Nanobody against LY01_01296 from Nonlabens: what each side-chain change does at the interface

The target is the nucleoid-associated protein LY01_01296 from Nonlabens, one of a broad class of proteins that bind and organize bacterial DNA. The binder is a 119-residue nanobody, a single antibody domain that reaches its target mainly through three loops: CDR1, CDR2 and CDR3. Every structure here, and every gain, loss or tie, is a computer estimate, not a measurement.

Target sequence: MFGDMMGKLKETQAKVEETKNRMNTVLIDEQSSDGLLKVTVTASRQIKNVTVDPELLEDKEQLEDYLVMVTNKALAKAEEIYETEVAAVAKDGMPNIPGMDMFK

Starting nanobody: QVQLVESGGGLVQAGGTLKLSCAASGSNFIIKRMAWYRQAPGKQRELVASISDRGRIKYADSVKGRFTISKDNAENTLYLRMNSLKPEDTAVYYCKARVLRSDDFHTYWGQGTQVTVSS

Predicted structure:
């Protein structure tokens, strides 16, 4: 009984770690609605690529505003994906423990 | 929606002065950058001058020292004062605005106002 529960918990911890490592390779693309700035991030919230249309290079302040808007949008999406995937794997393998829903 | 309406164009003798205006109207927008462009017959549209919400100004080399861009933030109005006008300045002048609306950037163009400089 205790060994079976500890075995399932250990398996769940391993799956969670595998999922976190996989998030380093999941790519998320975001862009402004006019397509002038595109940002690629990982689900682990690392920026992999930024593509800037030459029109944005004509005005430094405009480029800065676009960078803030698109990058934050990409990172927010990455955060949502990461938390959803990790939580789903953790919940699937967790036994019913009183108070568990407080930690989700 | 944002609407841009240009005014102040017309016929002027070489060496003369004109002042163009562009009024922006609409709801739920913040202007981030406004600019004047011009297009002469048979030529591509080109940037003349721009001004950002932070006050950064840029001029085309061909108009530096002759043209002055400015804005009135209270009236959402862009101006272009054109001094020492040359026949080469003859073109349709367009107002362009980049705005923040609905958490994204949008670009609007006016209908244009004709400037004709006679020799």
């Amino acid at each position: 009984m205790f060994g079976d529960m500890m075995g399932k918990l250990k398996e769940t911890q391993a799956k969670v770690e595998e999922t976190k490592n996989r998030m380093n390779t999941v790519l998320i693309d975001e862009q402004s609605s006019d397509g002038l700035l595109k940002v690629t991030v990982t689900a682990s919230r690392q920026i992999k690529n930024v593509t800037v249309d030459p029109e944005l290079l004509e005005d430094k302040e405009q480029l800065e505003d676009y960078l803030v808007m698109v990058t934050n949008k990409a990172l927010a999406k990455a955060e949502e994906i990461y938390e959803t995937e990790v939580a789903a794997v953790a919940k699937d393998g967790m036994p019913n423990i009183p108070g568990m829903d407080m930690f989700k | 929606q944002v609407q841009l309406v240009e005014s102040g164009g017309g016929l002027v003798q070489a060496g003369g002065t004109l002042k163009l205006s562009c009024a922006a109207s609409g709801s739920n927008f913040i202007i981030k950058r406004m600019a004047w462009y011009r297009q002469a017959p048979g030529k591509q549209r080109e940037l003349v001058a721009s001004i950002s919400d932070r006050g950064r100004i840029k001029y085309a080399d061909s108009v530096k020292g002759r043209f002055t861009i400015s804005k009135d933030n209270a009236e959402n109005t862009l101006y272009l004062r054109m001094n020492s006008l040359k026949p080469e300045d003859t073109a349709v002048y367009y107002c362009k605005a980049r705005v923040l609306r609905s958490d994204d950037f949008h670009t609007y163009w006016g209908q244009g106002t004709q400037v004709t400089v006679s020799s």

Residues are numbered sequentially along each chain, not by an antibody scheme. The starting design has no placement on the target that the modelling trusts, so its contacts can't be described. It does carry many charged side chains in its loops, and the target is rich in both acidic residues and lysines. Each step below is compared with the working design, meaning the best one so far.

1. The first step pairs N28D in CDR1 with F105Y in CDR3. The variant is predicted to bind about as well as the starting design, so neither substitution is kept. D28 finds no lasting contact with the target. Y105 does better: its backbone hydrogen-bonds to the target's S33, and its side chain rests against D65, Y66 and M69. With no reliable starting pose to compare, the contacts don't explain the tie.

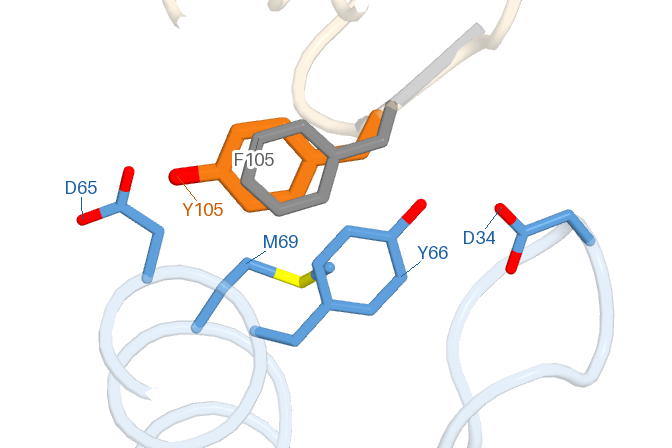
Close-up of F105Y with the target's D34, D65, Y66 and M69; the old side chain is gray, the new one orange and the target blue. Only one of the repeated predictions is pictured each time, with dashes for its possible hydrogen bonds; the text goes by what most predictions agree on, which may be fewer bonds.

2. Here R98I and T107S, both in CDR3, go into the starting design together. The pair is predicted to bind better, and both are carried forward. I98 lies against the target's Q62 and Y66, while S107 hydrogen-bonds to D34. A plausible reading is that a greasy side chain suits the surface beside Y66 better than a charged one, but the two substitutions came together, so neither can claim the gain.

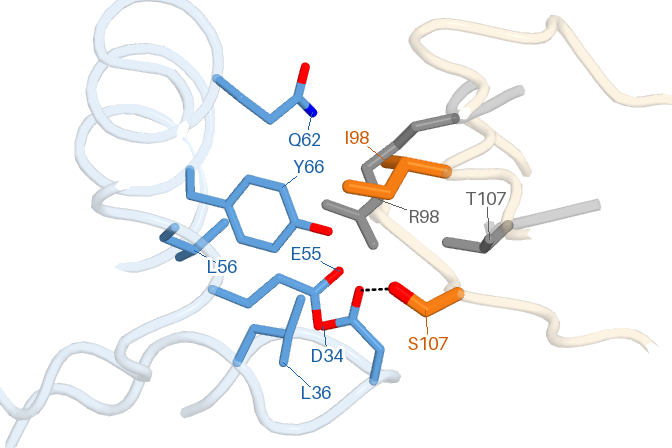
Close-up of R98I and T107S with the target's D34, L36, E55, L56, Q62 and Y66.

3. Next come F105Y and S107V, again in CDR3. Predicted affinity is far lower, and the working design stays as it was. In it, F105 packs on the target's D65, Y66 and M69 and pairs backbone to backbone with S33 and D34, while S107 hydrogen-bonds to D34. The variant has no trustworthy pose. Valine's side chain can't hydrogen-bond, which probably costs the D34 contact, though the share due to F105Y stays unknown.

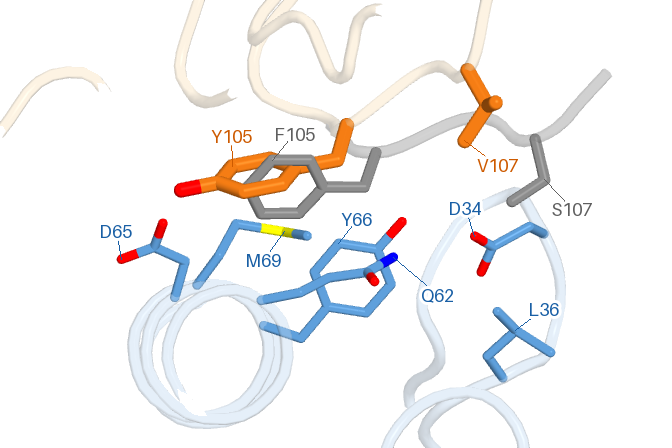
Close-up of F105Y and S107V with the target's D34, L36, Q62, D65, Y66 and M69.

4. This step joins R54K in CDR2 to D104Y in CDR3. It comes out behind in the prediction, and neither substitution is kept. R54 had salt bridges to the target's E61 and D65; K54 only grazes E61. D104 had a salt bridge to K73 and hydrogen bonds to S33; Y104 turns to E30 and K73 instead. The backbone of D103 gains a hydrogen bond to K73, but the lost charge pairs probably matter more.

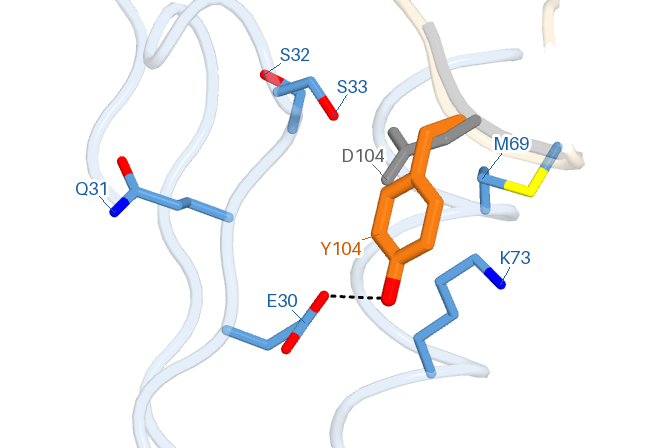
Close-up of D104Y with the target's E30, Q31, S32, S33, M69 and K73.

5. F105L is tried alone. The variant is predicted to bind far more weakly, so F105 stays. The phenylalanine covers the target's D65, Y66 and M69, and its backbone pairs with S33 and D34. Leucine is also hydrophobic, but it is smaller and has no aromatic ring, so greasiness alone is probably not enough here. The variant's own pose is too uncertain to show what replaces those contacts.

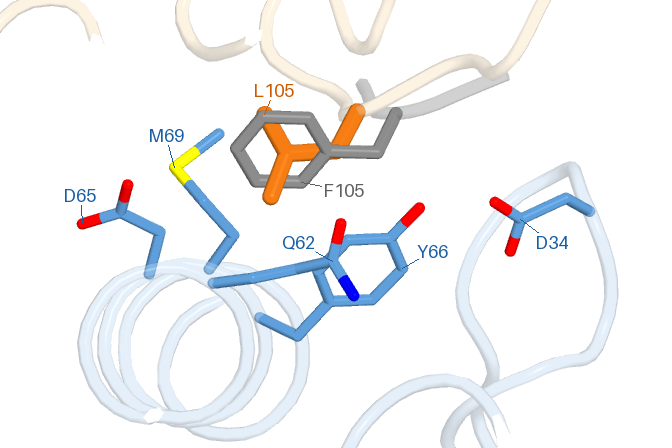
Close-up of F105L with the target's D34, Q62, D65, Y66 and M69.

6. D103N and D104T change two neighboring acids in CDR3. Together they are expected to hurt, and the working design keeps both aspartates. D103 hardly meets the target, just brushing M69. D104 does much more, with hydrogen bonds to S33 and a salt bridge to K73. Threonine can still hydrogen-bond but has no charge to offer the lysine, which may explain the drop. The new contacts can't be read with confidence.

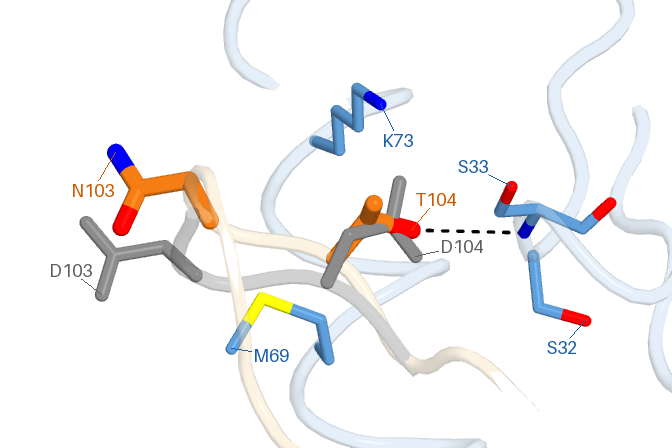
Close-up of D103N and D104T with the target's S32, S33, M69 and K73.

7. F105Y returns, this time with H106A beside it in CDR3. Predicted affinity is lower, and both original residues remain. F105 holds its place against the target's D65, Y66 and M69, and H106 sits against S33. Alanine has little side chain left to cover S33, a likely part of the loss. How much comes from the tyrosine can't be separated, and the variant lacks a dependable pose.

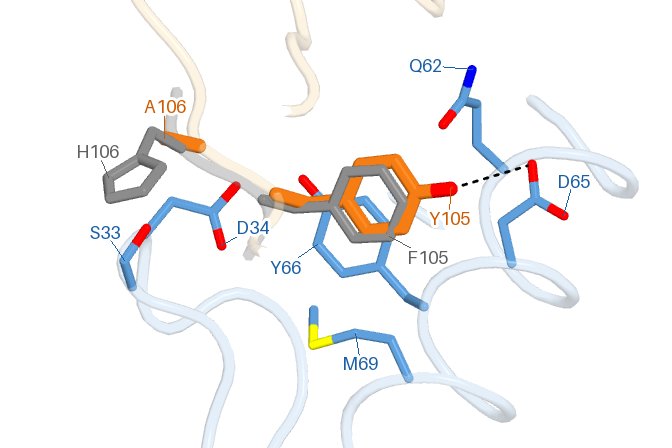
Close-up of F105Y and H106A with the target's S33, D34, Q62, D65, Y66 and M69.

8. R54Y tests the CDR2 arginine by itself. It is predicted to bind worse, so R54 is retained. The arginine packs on the target's E61 and forms salt bridges with E61 and D65. Y54 merely skims E61. Tyrosine carries no positive charge to balance these two acids, which is the probable reason for the loss.

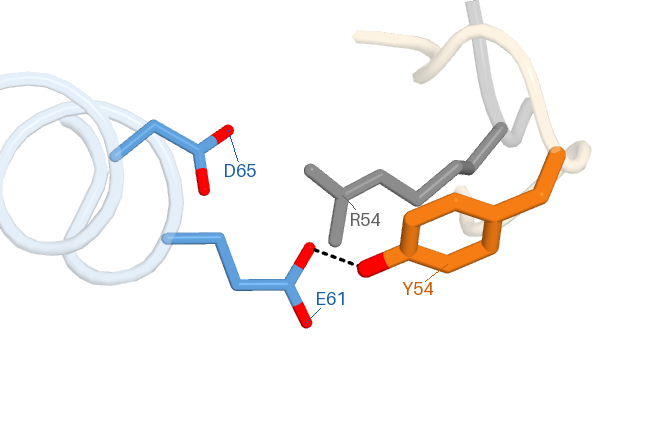
Close-up of R54Y with the target's E61 and D65.

9. Two larger aromatics enter CDR3 with D103W and H106Y. The result is a much weaker predicted binder, and the working design is unchanged. Before the step, D103 only touches the edge of the target's M69, and H106 packs on S33. No reliable pose exists for the variant, so the contacts don't explain why the fall is so large, or which of the two substitutions causes it.

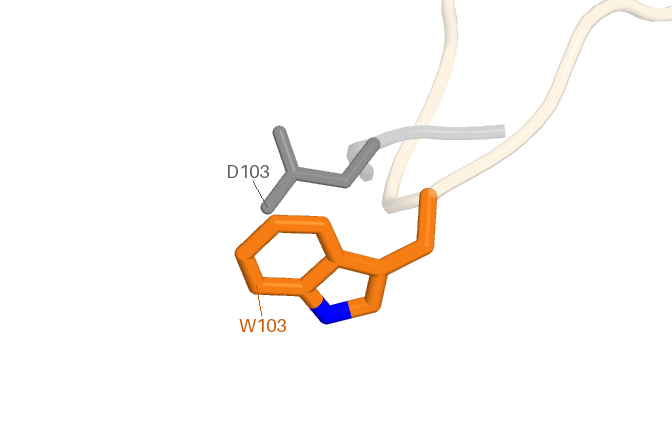
Close-up of D103W, with the variant laid onto the earlier design's pose; no target residue is close enough to be drawn.

10. D104I replaces the acid alone. It comes out behind in the prediction, and D104 stays. The aspartate's hydrogen bonds to the target's S33 and its salt bridge to K73 both need a polar or charged group, and isoleucine has neither. That is the likely cost, although the variant's pose is not certain enough to show its new surroundings.

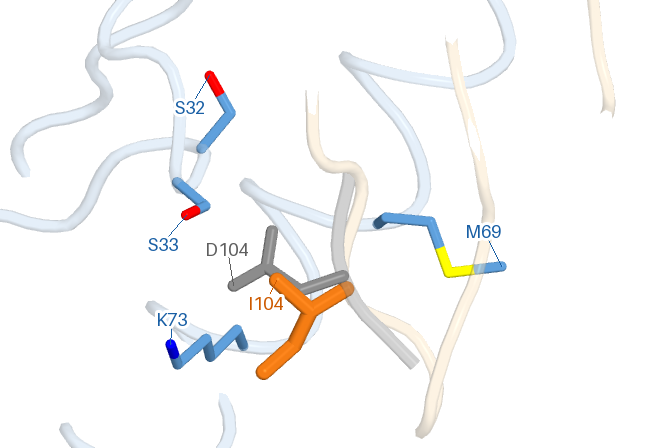
Close-up of D104I with the target's S32, S33, M69 and K73.

11. D103L and H106N are introduced together in CDR3. The variant is predicted to bind more weakly, and neither is adopted. D103 had only marginal contact with the target's M69, while H106 packed on S33. Asparagine is smaller than histidine and not aromatic, so it may cover S33 less well. That remains a guess, since the pose is unclear and the leucine changed at the same time.

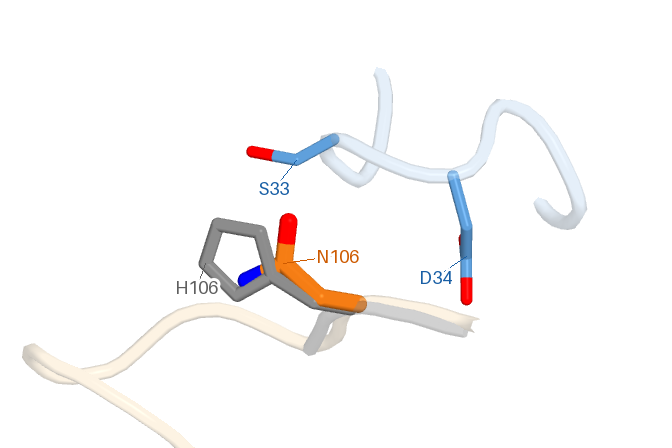
Close-up of H106N with the target's S33 and D34.

12. S107I isolates the serine position. Predicted affinity drops a long way, and S107 is kept. The serine makes a hydrogen bond to the target's D34 and packs against it. Isoleucine is bulkier and its side chain can't hydrogen-bond, so it probably leaves the acidic D34 without a polar partner. No confident pose is available to show where the new side chain goes.

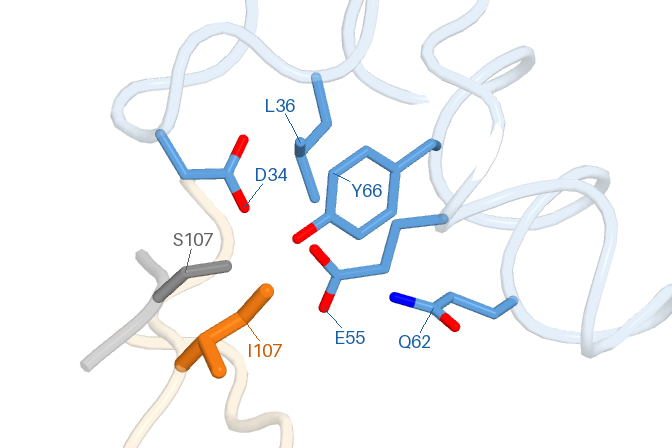
Close-up of S107I with the target's D34, L36, E55, Q62 and Y66.

13. D104P puts a proline where the acid was. It is expected to hurt, and the aspartate remains. This time the new contacts are visible: P104 pairs with the target's S33 through its backbone and packs on M69, V70 and K73. Elsewhere, S52 gains a hydrogen bond to E61, and L100 now packs on M69. The salt bridge to K73 is gone, however, and the added packing does not seem to make up for it.

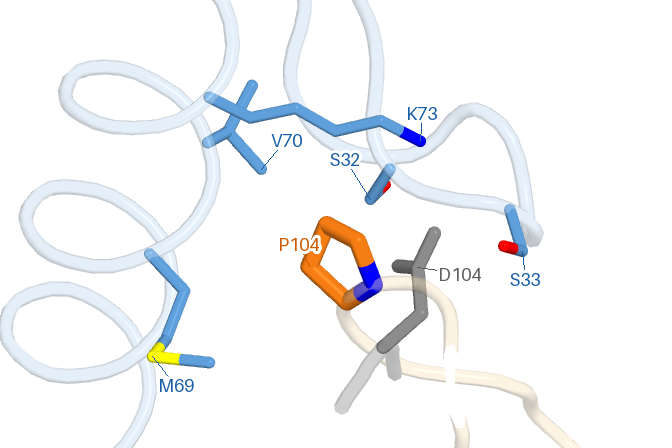
Close-up of D104P with the target's S32, S33, M69, V70 and K73.

14. S52G in CDR2 and H106F in CDR3 are made together. The pair is predicted to bind far better, and both join the working design. G52 makes only slight contact with the target's D59 and Q62, and F106 packs on S33 as the histidine did. Around them, K32 gains a salt bridge to D65 and a backbone hydrogen bond to Q62, and D53 hydrogen-bonds to Q62. R56 loses its salt bridge to E61, and D104 its packing on M69. These shifts don't fully explain so large a gain, nor do they divide it between the two.

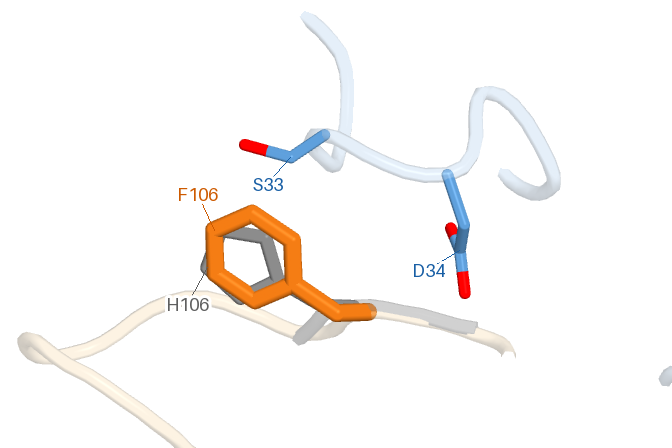
Close-up of H106F with the target's S33 and D34.

15. D53N in CDR2 comes with F106S in CDR3. The variant is predicted to bind far worse, so D53 and F106 stay. D53 hydrogen-bonds to the target's Q62 but lies near the like-charged D65; N53 has no lasting contact at all. S106 scarcely reaches S33 and D34, probably because it is so much smaller than phenylalanine. K32 also loses its contacts with Q62 and D65, while I98 regains packing on Q62. The two substitutions' shares can't be told apart.

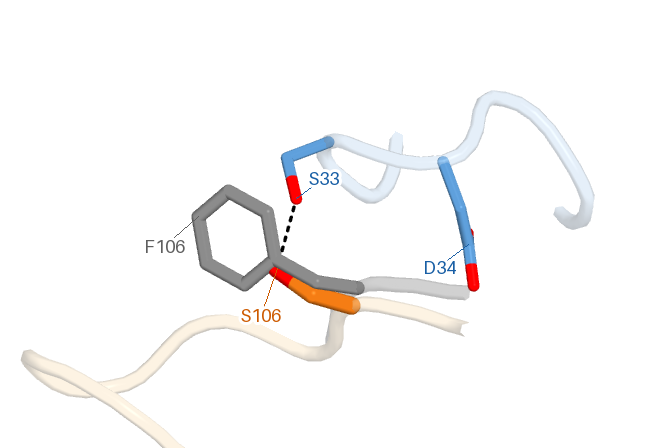
Close-up of F106S with the target's S33 and D34.

16. K96Y and S107Y place two tyrosines in CDR3. Predicted affinity is much lower, and the working design is kept. K96 had a salt bridge to the target's E55, and S107 a hydrogen bond to D34. Tyrosine has no positive charge for E55, a likely loss at position 96. At 107 it could still hydrogen-bond, but it is far bulkier than serine. The variant has no reliable pose to settle the matter.

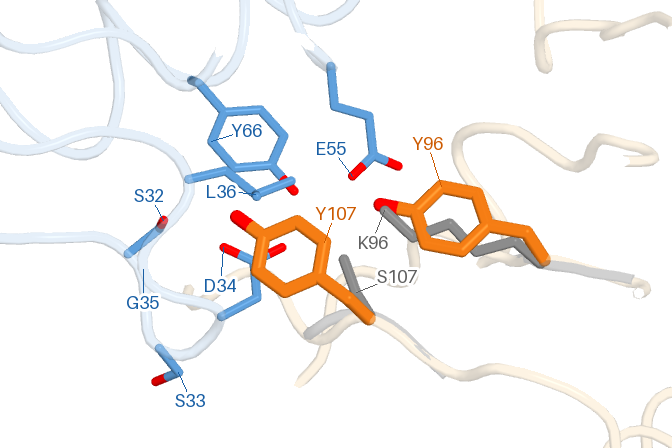
Close-up of K96Y and S107Y, with the variant laid onto the earlier design's pose, and the target's S32, S33, D34, G35, L36, E55 and Y66.

17. D53P changes the CDR2 aspartate alone. It is predicted to bind better and becomes part of the working design. P53 gives up the hydrogen bond to the target's Q62 but packs on E61 and Q62, contact that N53 did not make, and this may be why it helps. Nearby, Y37 packs on E58, R56 regains its salt bridge to E61, and K58 hydrogen-bonds to the backbone of E58. In exchange, K32 loses its contacts with Q62 and D65, and R54 its salt bridge to E61.

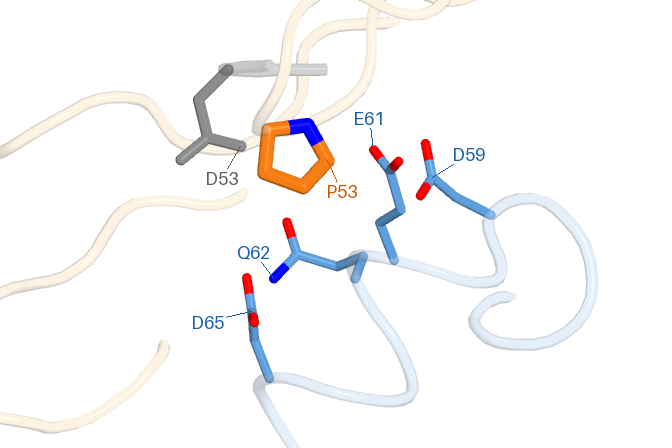
Close-up of D53P with the target's D59, E61, Q62 and D65.

18. R33S removes an arginine from CDR1. The variant is predicted to bind far more weakly, and R33 is retained. This arginine forms salt bridges with the target's E55, E58 and D59 and packs on D59 and Q62. The binder's new serine manages one hydrogen bond, to Q62. R54 and K58 pick up salt bridges to E61 and E58, but Y37 loses its contacts with E58 and R56 its salt bridge to E61. Losing a positive charge amid three acids is the probable cause.

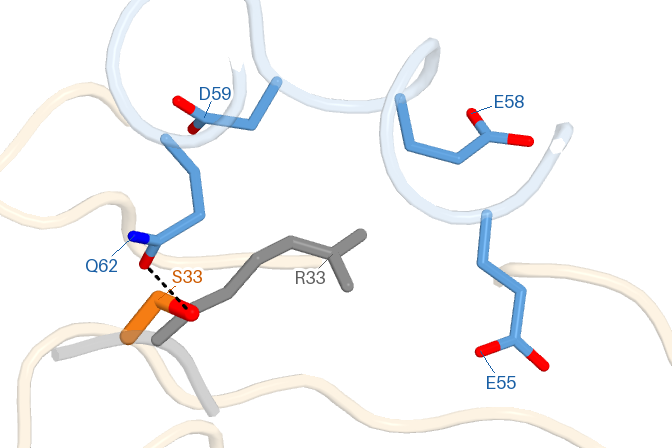
Close-up of R33S with the target's E55, E58, D59 and Q62.

19. I98W enlarges the hydrophobic residue in CDR3. It comes out behind in the prediction, and I98 stays. The isoleucine packs on the target's Q62 and Y66; W98 packs on Q62 and E55 and hydrogen-bonds to E55, but leaves Y66. R33 trades its salt bridge to D59 for a hydrogen bond to Q62, and S107 loses its hydrogen bond to D34. The larger side chain may be disturbing its neighbors.

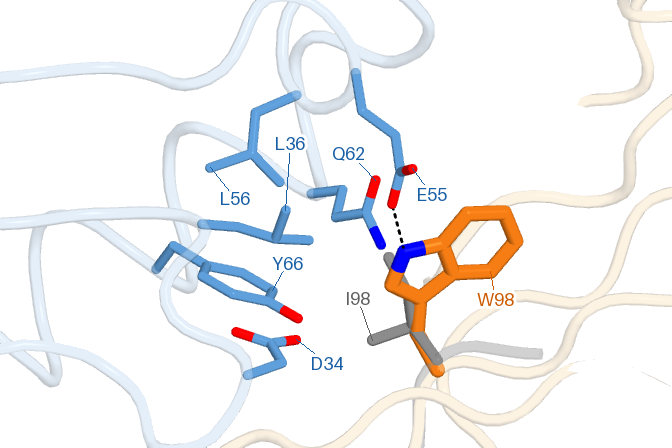
Close-up of I98W with the target's D34, L36, E55, L56, Q62 and Y66.

The best design overall is therefore the one reached at step 17. It differs from the start by S52G, D53P, R98I, H106F and T107S, is predicted to bind far better, and has a confidently modelled interface.

Final nanobody: QVQLVESGGGLVQAGGTLKLSCAASGSNFIIKRMAWYRQAPGKQRELVASIGPRGRIKYADSVKGRFTISKDNAENTLYLRMNSLKPEDTAVYYCKAIVLRSDDFFSYWGQGTQVTVSS

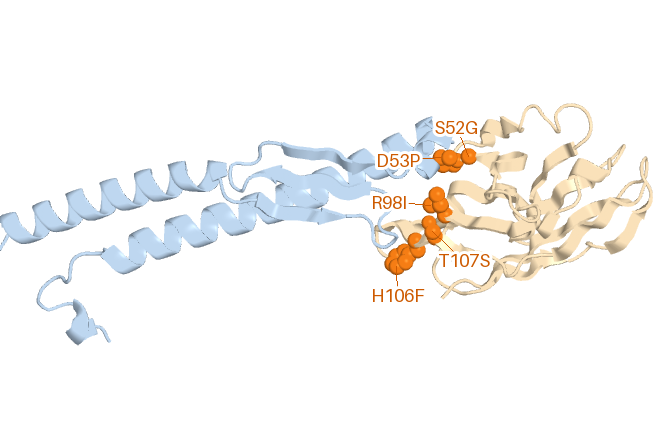
The whole final complex, with the target in pale blue, the binder in pale orange and the side chains that differ from the start as orange spheres.

What does this target want from a binder? The predictions favor positive charge facing its acidic helix residues. R33 meets E55, E58 and D59, and R54 meets D65; replacing either alone is costly. K96 pairs with E55 and R56 with E61, but K96 was changed only alongside S107, and R56 never.

In CDR3, position 104 favors an acid that can reach K73 and S33: tyrosine, threonine, isoleucine and proline all fall behind, the last two when tested alone. Position 105 favors phenylalanine against D65, Y66 and M69. Leucine fails there alone, while tyrosine ties once and loses twice, always with a partner. Position 107 favors a small polar serine beside D34; valine, isoleucine and tyrosine all fare far worse, though only isoleucine was tested alone. Position 98 favors a mid-sized hydrophobic residue such as isoleucine over tryptophan.

Some lessons are looser. F106 and G52 arrived together in a large gain, so their shares are unknown, and tyrosine at 106 lost alongside D103W, so not every aromatic there is a safe bet. P53 did help by itself. D103 has little contact, yet each change there came with a partner and lost, so it is best left alone until tested singly. Above all, the predictions advise against trading away charges that pair with the target, or putting bulk where a small side chain already fits.